Substitutions in a Nanobody Designed Against a Hoeflea Sulfurtransferase

The target, a rhodanese-related sulfurtransferase from Hoeflea: MYWKQTRRQFLGAAAMLMITPHPAAASGLRDVTPRDAYEALETDPSIVVLDIRTPFEFKRGHIEGAINIDFYAKDFADRIMALEPGRTYVMYCHAGGRSHALMRAFTRTDFKDVMHIPAGFSGWRRERLPYVR

The starting binder, a 118-residue nanobody: EVQLQASGGGLVQPGGSLRLSCAASGITISDYYFSWYRQAPGKQREVVATILVPGFAFYQDSVEGRFTISRDMAKNTVYLQMNSLKPEDTAVYFCNAVDLDDPDKEYWGQGTQVTVSS

The two are predicted to dock like this:
């Protein structure tokens, strides 16, 4: 748990001007690496994590706090469209196929800010990032 | 070997209907999501319809309400029902399949010509 550092109250160093601007990962529908997604989640706890894998896959490990909406369930479309479109999401499946499909659907919706992990949970584990069971 | 055999094109008058078929072999269509694309002369190929799962399909604005994408699991075939056809629907239509577990596994069918004219 790393909630801290700082926030702005600890600023005393005016010399911190070397904040390099990240190239615009402007909000929007975009692909990110597992590590970039992890860093975003560490920085902003309001990001909703969306795991569209099966319950079996989810139980074997998932990103902490993820909401599981099974891509193959008959109510998948209804559950996706019930999500708040104004929120920021990190979204993934196992290795990118299901989630790539959902990203195409999102281009036709009011969802504005989705960080897709095309490497999936497989890539998350390959990077040795933390997860829960 | 994976093959997508697109068929059902032809010449039709404005207001008419056609049904395109994409018969798949070497894959099971439930493991893939499917799209129909079209390409008019001198234009870039554009997506017309996509089906992810039953009940979850999306359409280009210009065809919504007129075209319907569907699947027949028993025939391992994806369809595009095209109603109320207009001259601007004239194009070569292609089916496309992308693996739901590996997006690098993508397959294209041969095109089938749709011509809408008086």
């Amino acid at each position: 748990m790393y909630w801290k550092q700082t926030r702005r109250q600890f600023l005393g160093a005016a010399a911190m001007l070397m904040i390099t601007p990240h190239p615009a990962a402007a909000s929007g529908l975009r692909d990110v690496t597992p590590r970039d997604a992890y860093e975003a989640l560490e920085t902003d706890p309001s990001i909703v994590v969306l795991d569209i894998r099966t319950p079996f896959e989810f139980k074997r490990g998932h990103i902490e706090g993820a909401i599981n909406i099974d891509f193959y369930a008959k109510d998948f479309a209804d559950r996706i469209m019930a999500l708040e479109p104004g929120r920021t999401y990190v979204m993934y499946c196992h290795a990118g196929g299901r989630s790539h499909a959902l990203m195409r659907a999102f281009t036709r919706t009011d969802f504005k800010d989705v960080m897709h992990i095309p490497a999936g949970f497989s890539g998350w584990r390959r990077e040795r990032l933390p997860y829960v069971r | 070997e994976v093959q997508l055999q697109a068929s059902g094109g032809g010449l039709v008058q404005p207001g008419g209907s056609l049904r395109l078929s994409c018969a798949a072999s070497g894959i099971t269509i439930s493991d893939y999501y499917f799209s129909w694309y079209r390409q008019a002369p001198g234009k870039q190929r554009e997506v017309v319809a996509t089906i992810l799962v039953p009940g979850f399909a999306f359409y280009q604005d210009s065809v919504e309400g007129r075209f319907t994408i569907s699947r027949d699991m028993a025939k391992n075939t994806v369809y595009l029902q095209m109603n109320s056809l207009k001259p601007e629907d004239t194009a070569v239509y292609f089916c496309n399949a992308v693996d739901l577990d590996d997006p690098d596994k993508e397959y294209w069918g041969q095109g089938t010509q749709v011509t809408v004219s008086s």

The site combines helical target residues, including Phe76, Ala77, His100, Ala101, Arg104, Ala105 and Arg108, with loop residues such as Phe71 and Gly96. It offers both nonpolar surface and positive charge. All structures and binding effects here are computed, not measured.

Numbering is sequential along each chain and follows no antibody scheme. Every substitution is made in the binder and compared with the current lead, initially the starting sequence.

1. Q: State how S35Y, in CDR1, alters the predicted interaction with the target.

A: The interaction is diminished. The binder's Ser35 hydrogen-bonds to the target's Arg104, whereas the tyrosine design cannot be placed reliably on the target. Tyrosine also has a hydroxyl, but carries it on a large ring that may not fit here. The starting sequence remains the lead.

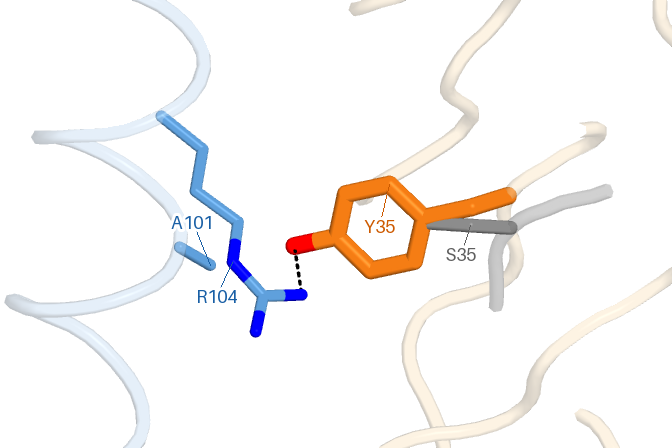
S35Y near the target's Ala101 and Arg104, with the old side chain gray, the new one orange and target residues blue. Dashes in these pictures mark polar contacts in a single prediction; the text follows the consensus of the predictions, so the two can differ.

2. Q: Is L100Q, in CDR3, predicted to harm or help the complex?

A: It is harmful. The binder's Leu100 rests against the target's Phe71 and Arg98 and shares a backbone hydrogen bond with the latter. Glutamine leaves the binding arrangement uncertain. Its polar amide is probably a poor replacement for leucine against an aromatic ring.

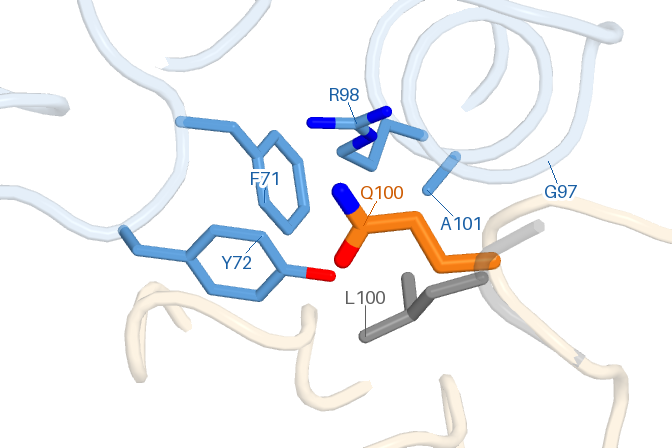
L100Q overlaid on the earlier design's pose, near the target's Phe71, Tyr72 and Arg98.

3. Q: What consequence does L52I, in CDR2, have for predicted binding?

A: Binding becomes stronger. Leucine contacts the target's Ala101, and isoleucine keeps that contact while reaching Phe71. The binder's Phe56 also gains contact with the target's Ala105. Branching closer to the backbone may suit this nonpolar patch better. This design becomes the current lead.

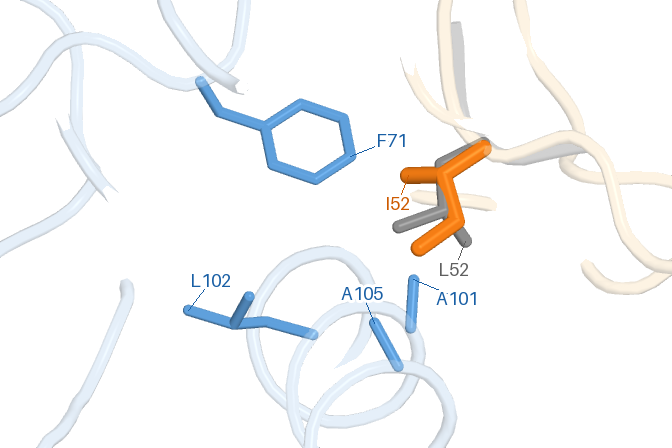
L52I beside the target's Phe71, Ala101, Leu102 and Ala105.

4. Q: State how Y33Q, in CDR1, alters the modelled interaction.

A: The interaction is diminished. The binder's Tyr33 hydrogen-bonds to the target's His100 and lies against Ala101. With glutamine, no dependable pose emerges. An amide can still form hydrogen bonds, so the missing aromatic surface may be the greater loss.

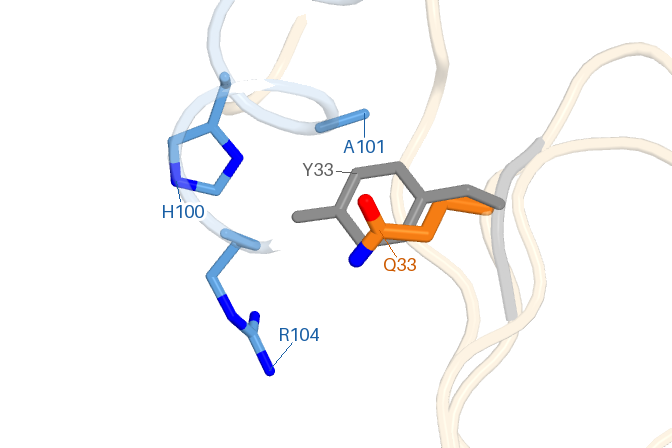
Y33Q overlaid on the earlier design's pose, near the target's His100, Ala101 and Arg104.

5. Q: Is the CDR2 pair F56L/F58Y expected to harm or help the complex?

A: It is harmful. The binder's Phe56 covers the target's Phe76, Ala77, Ile80, Leu102 and Ala105, and the smaller leucine loses Ile80 and Leu102. Tyr58 retains phenylalanine's contacts with the target's Arg104, Ala105 and Arg108, adding a hydrogen bond to Arg104. Lost nonpolar contact may outweigh that bond, but this design cannot separate the two substitutions.

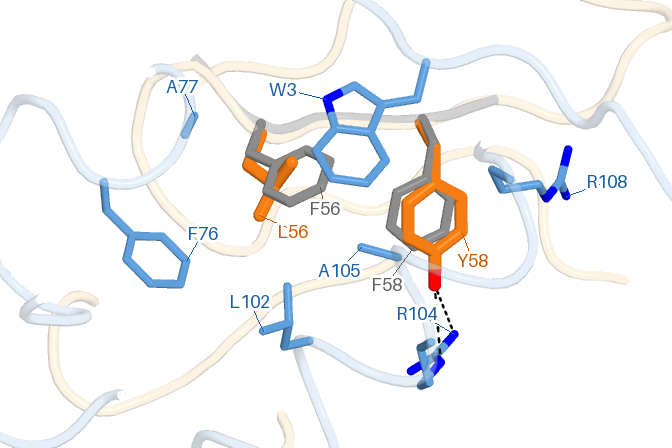
F56L/F58Y with the old binder overlaid on the new pose, near the target's Phe76, Ala77, Leu102, Arg104 and Arg108.

6. Q: What consequence does G55N, in CDR2, have for computed binding?

A: Binding becomes stronger. Glycine and asparagine both only graze the target's Ala77, so the contacts do not explain the gain. An effect on loop shape is possible. Asn55 joins Ile52 in the current lead.

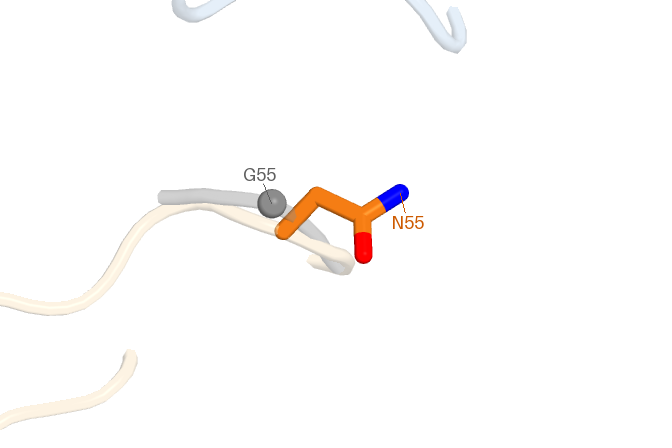
G55N, with no target residue close enough to be drawn.

7. Q: State how S35Y alters the predicted interaction now that the lead carries L52I/G55N.

A: The interaction is greatly diminished. In this lead, Ser35 only brushes the target's Arg104. Tyrosine presses against that arginine, while the binder's Phe58 loses its own contact with it. The added ring may be disturbing a neighbor's packing.

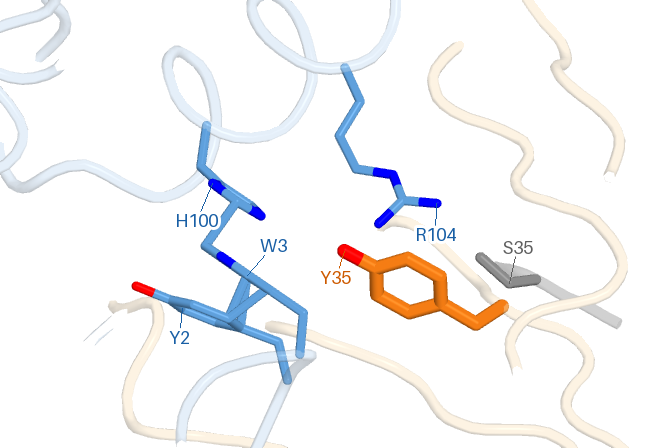
S35Y near the target's His100 and Arg104.

8. Q: Is L100P, in CDR3, predicted to harm or help the complex?

A: It is very harmful. Leucine's packing on the target's Phe71 and Arg98, and its backbone bond to Arg98, give way to an unresolved pose. Proline is nonpolar but short, restricts the backbone and has no amide hydrogen to donate. It may therefore compromise both kinds of contact.

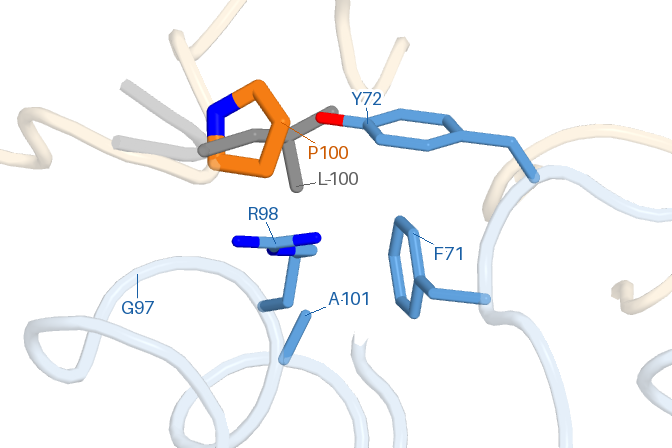
L100P near the target's Phe71, Gly97 and Arg98.

9. Q: What consequence does S35R/L100F, spanning CDR1 and CDR3, have for modelled binding?

A: Binding becomes much weaker. The lead's Ser35 skims the target's Arg104 and its Leu100 sits on Phe71 and Arg98, but the new design has no trustworthy pose. Arginine could bring bulk and like charge close to Arg104, and phenylalanine could be too broad for leucine's place. Neither can be blamed individually.

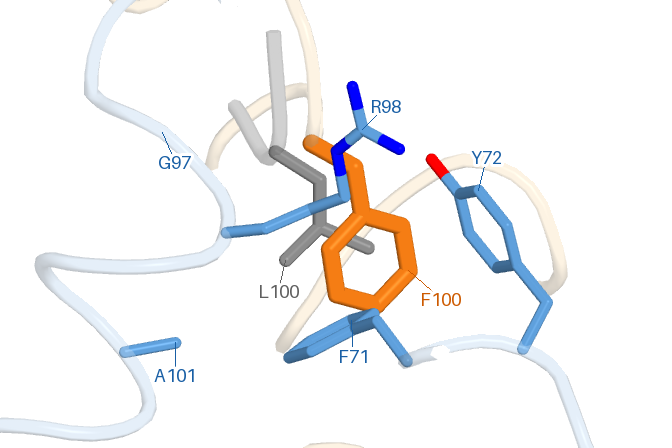
L100F near the target's Phe71, Tyr72 and Arg98.

10. Q: State how P103S, in CDR3, alters the computed interaction.

A: The interaction is diminished. The binder's Pro103 lies against the target's Gly96 and Gly97, whereas serine contacts His100 instead. Glycines leave the backbone accessible, and proline's ring probably fits that surface well while also stiffening CDR3.

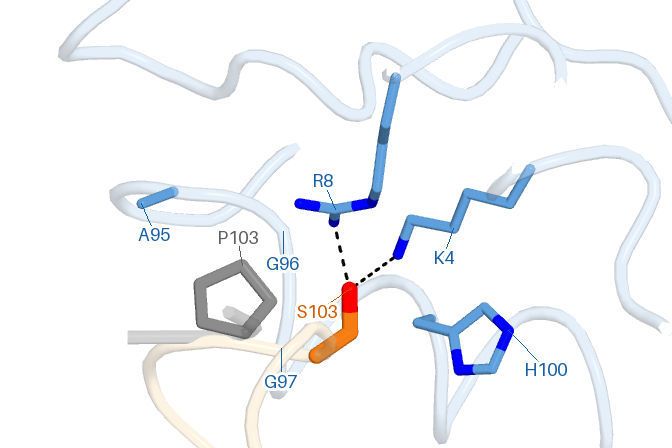
P103S near the target's Gly96, Gly97 and His100.

11. Q: Is F58Y alone, in CDR2, expected to harm or help the complex?

A: It is harmful. Both rings contact the target's Arg104, Ala105 and Arg108, and tyrosine adds a hydrogen bond to the backbone of Ala105. The contacts do not account for the loss, though the hydroxyl may pay a price for leaving water. This also cautions against blaming design 5 on F56L alone.

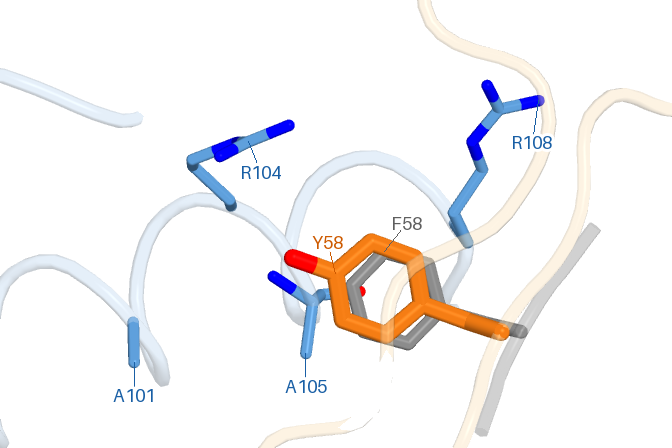
F58Y beside the target's Arg104, Ala105 and Arg108.

12. Q: What consequence does D99S, in CDR3, have for predicted binding?

A: Binding becomes stronger. Aspartate and serine each make only glancing contact with the target's Gly97, so no new contact explains this. A small neutral residue might better support the loop beside the binder's Leu100. The current lead is now L52I/G55N/D99S.

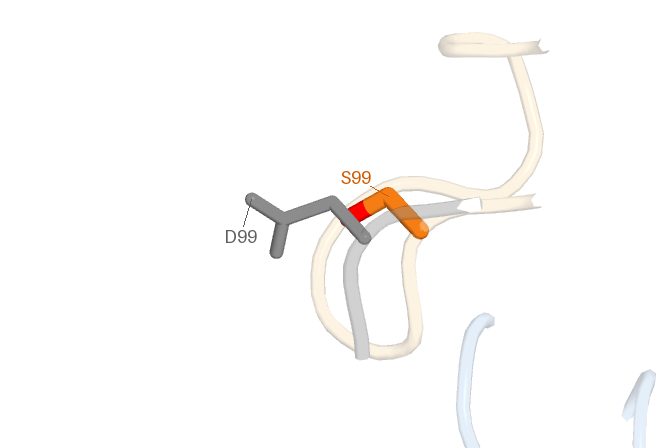
D99S, with no target residue near enough to be drawn.

13. Q: State how the CDR2 pair V53A/F56W alters the modelled interaction.

A: The interaction is enhanced. The binder's Val53 touches the target's Phe71, while alanine makes no consistent contact. Phe56 in this lead covers the target's Phe76, Ala77 and Ala105, and tryptophan extends that coverage to Ile80, Met81 and Leu102. The larger ring plausibly fills this hydrophobic patch better, although neither substitution is tested alone. Both enter the current lead.

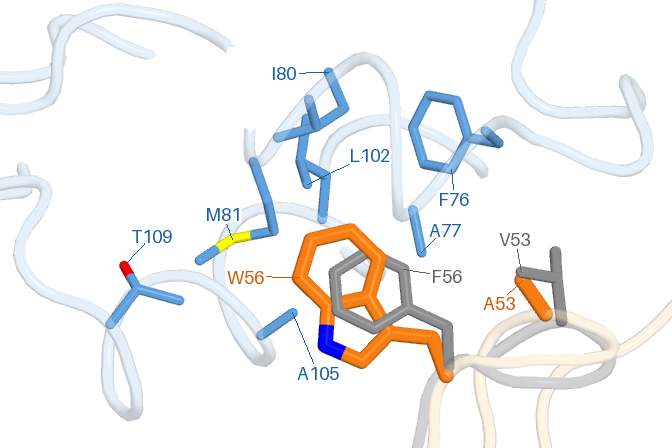
V53A/F56W near the target's Phe76, Ala77, Ile80, Met81, Leu102 and Ala105.

14. Q: Is S35Y predicted to harm or help the complex in the lead containing Trp56?

A: It is harmful. Tyrosine, like serine, scarcely reaches the target's Arg104 here, and the binder's Phe58 again loses contact with that arginine. The added bulk seems to disrupt nearby packing while offering little in return.

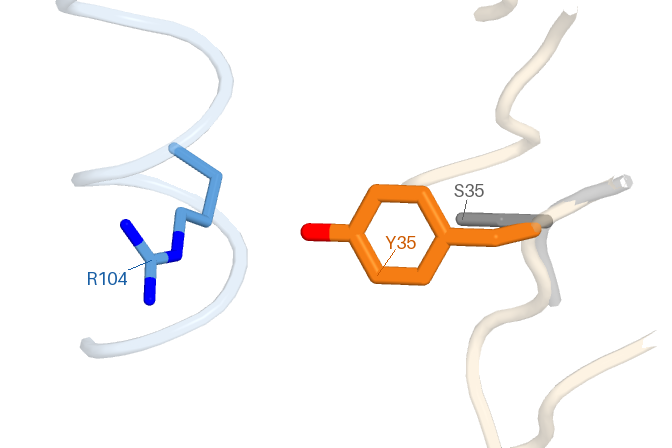
S35Y near the target's Arg104, with the old binder overlaid on the new pose.

15. Q: What consequence does F58Y have for computed binding in this same lead?

A: Binding becomes weaker. Tyrosine keeps phenylalanine's contacts with the target's Arg104, Ala105 and Arg108, this time without a hydrogen bond. The contacts again give no clear cause, but the hydroxyl appears unfavorable whether or not it finds a partner.

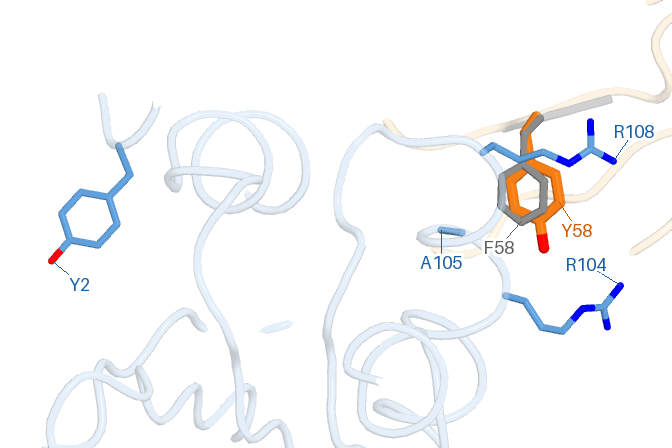
F58Y near the target's Arg104, Ala105 and Arg108.

16. Q: State how Y33V, in CDR1, alters the predicted interaction.

A: The interaction is greatly diminished. The binder's Tyr33 hydrogen-bonds to the target's His100 and packs against Ala101 and Arg104. Valine loses the bond and only grazes the other two residues. It is probably too short to cover this face of the helix.

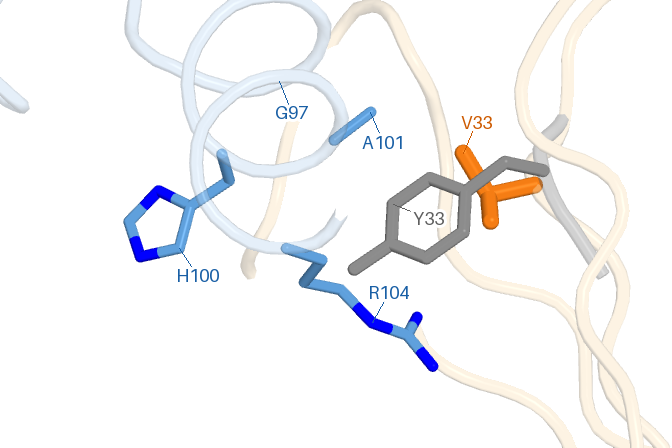
Y33V near the target's His100, Ala101 and Arg104.

17. Q: Is Y33W, in CDR1, expected to harm or help the complex?

A: Neither; it is roughly neutral. Tryptophan replaces tyrosine's hydrogen bond to the target's His100 with packing, and keeps the contacts with Ala101 and Arg104. Together with the glutamine and valine designs, this suggests that a broad aromatic ring matters more than that particular bond. The lead retains Tyr33.

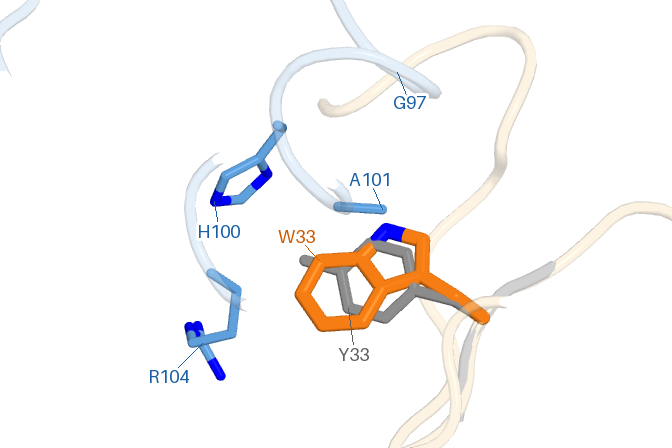
Y33W beside the target's His100, Ala101 and Arg104.

The best design overall is design 13, carrying L52I/V53A/G55N/F56W/D99S. It has a confidently modelled interface and is predicted to bind far better than the starting nanobody.

Its sequence: EVQLQASGGGLVQPGGSLRLSCAASGITISDYYFSWYRQAPGKQREVVATIIAPNWAFYQDSVEGRFTISRDMAKNTVYLQMNSLKPEDTAVYFCNAVSLDDPDKEYWGQGTQVTVSS

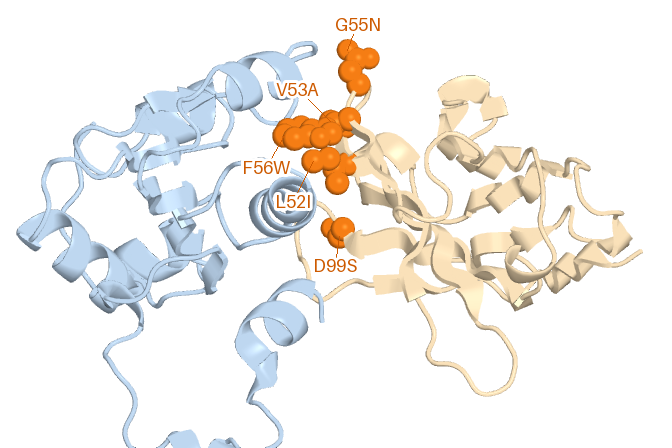
The whole final complex, with the target pale blue, the binder pale orange and side chains that differ from the start as orange spheres.

Against this target, the predictions favor aromatic and aliphatic coverage of the helical surface. The binder's position 33 suits tyrosine or tryptophan over the target's His100, Ala101 and Arg104. Position 52 favors isoleucine against Ala101, and position 58 favors phenylalanine along Arg104, Ala105 and Arg108. Tryptophan at 56, introduced together with alanine at 53, spans the target's hydrophobic patch around Phe76, Ile80, Met81 and Leu102.

In CDR3, the predictions favor Leu100 against the target's Phe71 and Arg98, with its backbone hydrogen bond intact, and Pro103 over the target's Gly96 and Gly97. The binder's Thr50 and the backbone of its Tyr59 also hydrogen-bond to the target's Arg104 and Arg108 respectively, though neither position is varied. The binder's Asn55 and Ser99 are favored for reasons the contacts leave open.

The modelled results argue against bulk at binder position 35, nonaromatic residues at 33, a hydroxyl on the ring at 58, glutamine or proline at 100, and serine at 103. An extra contact or hydrogen bond is not enough to improve predicted binding, and preserving the surrounding packing appears to matter more.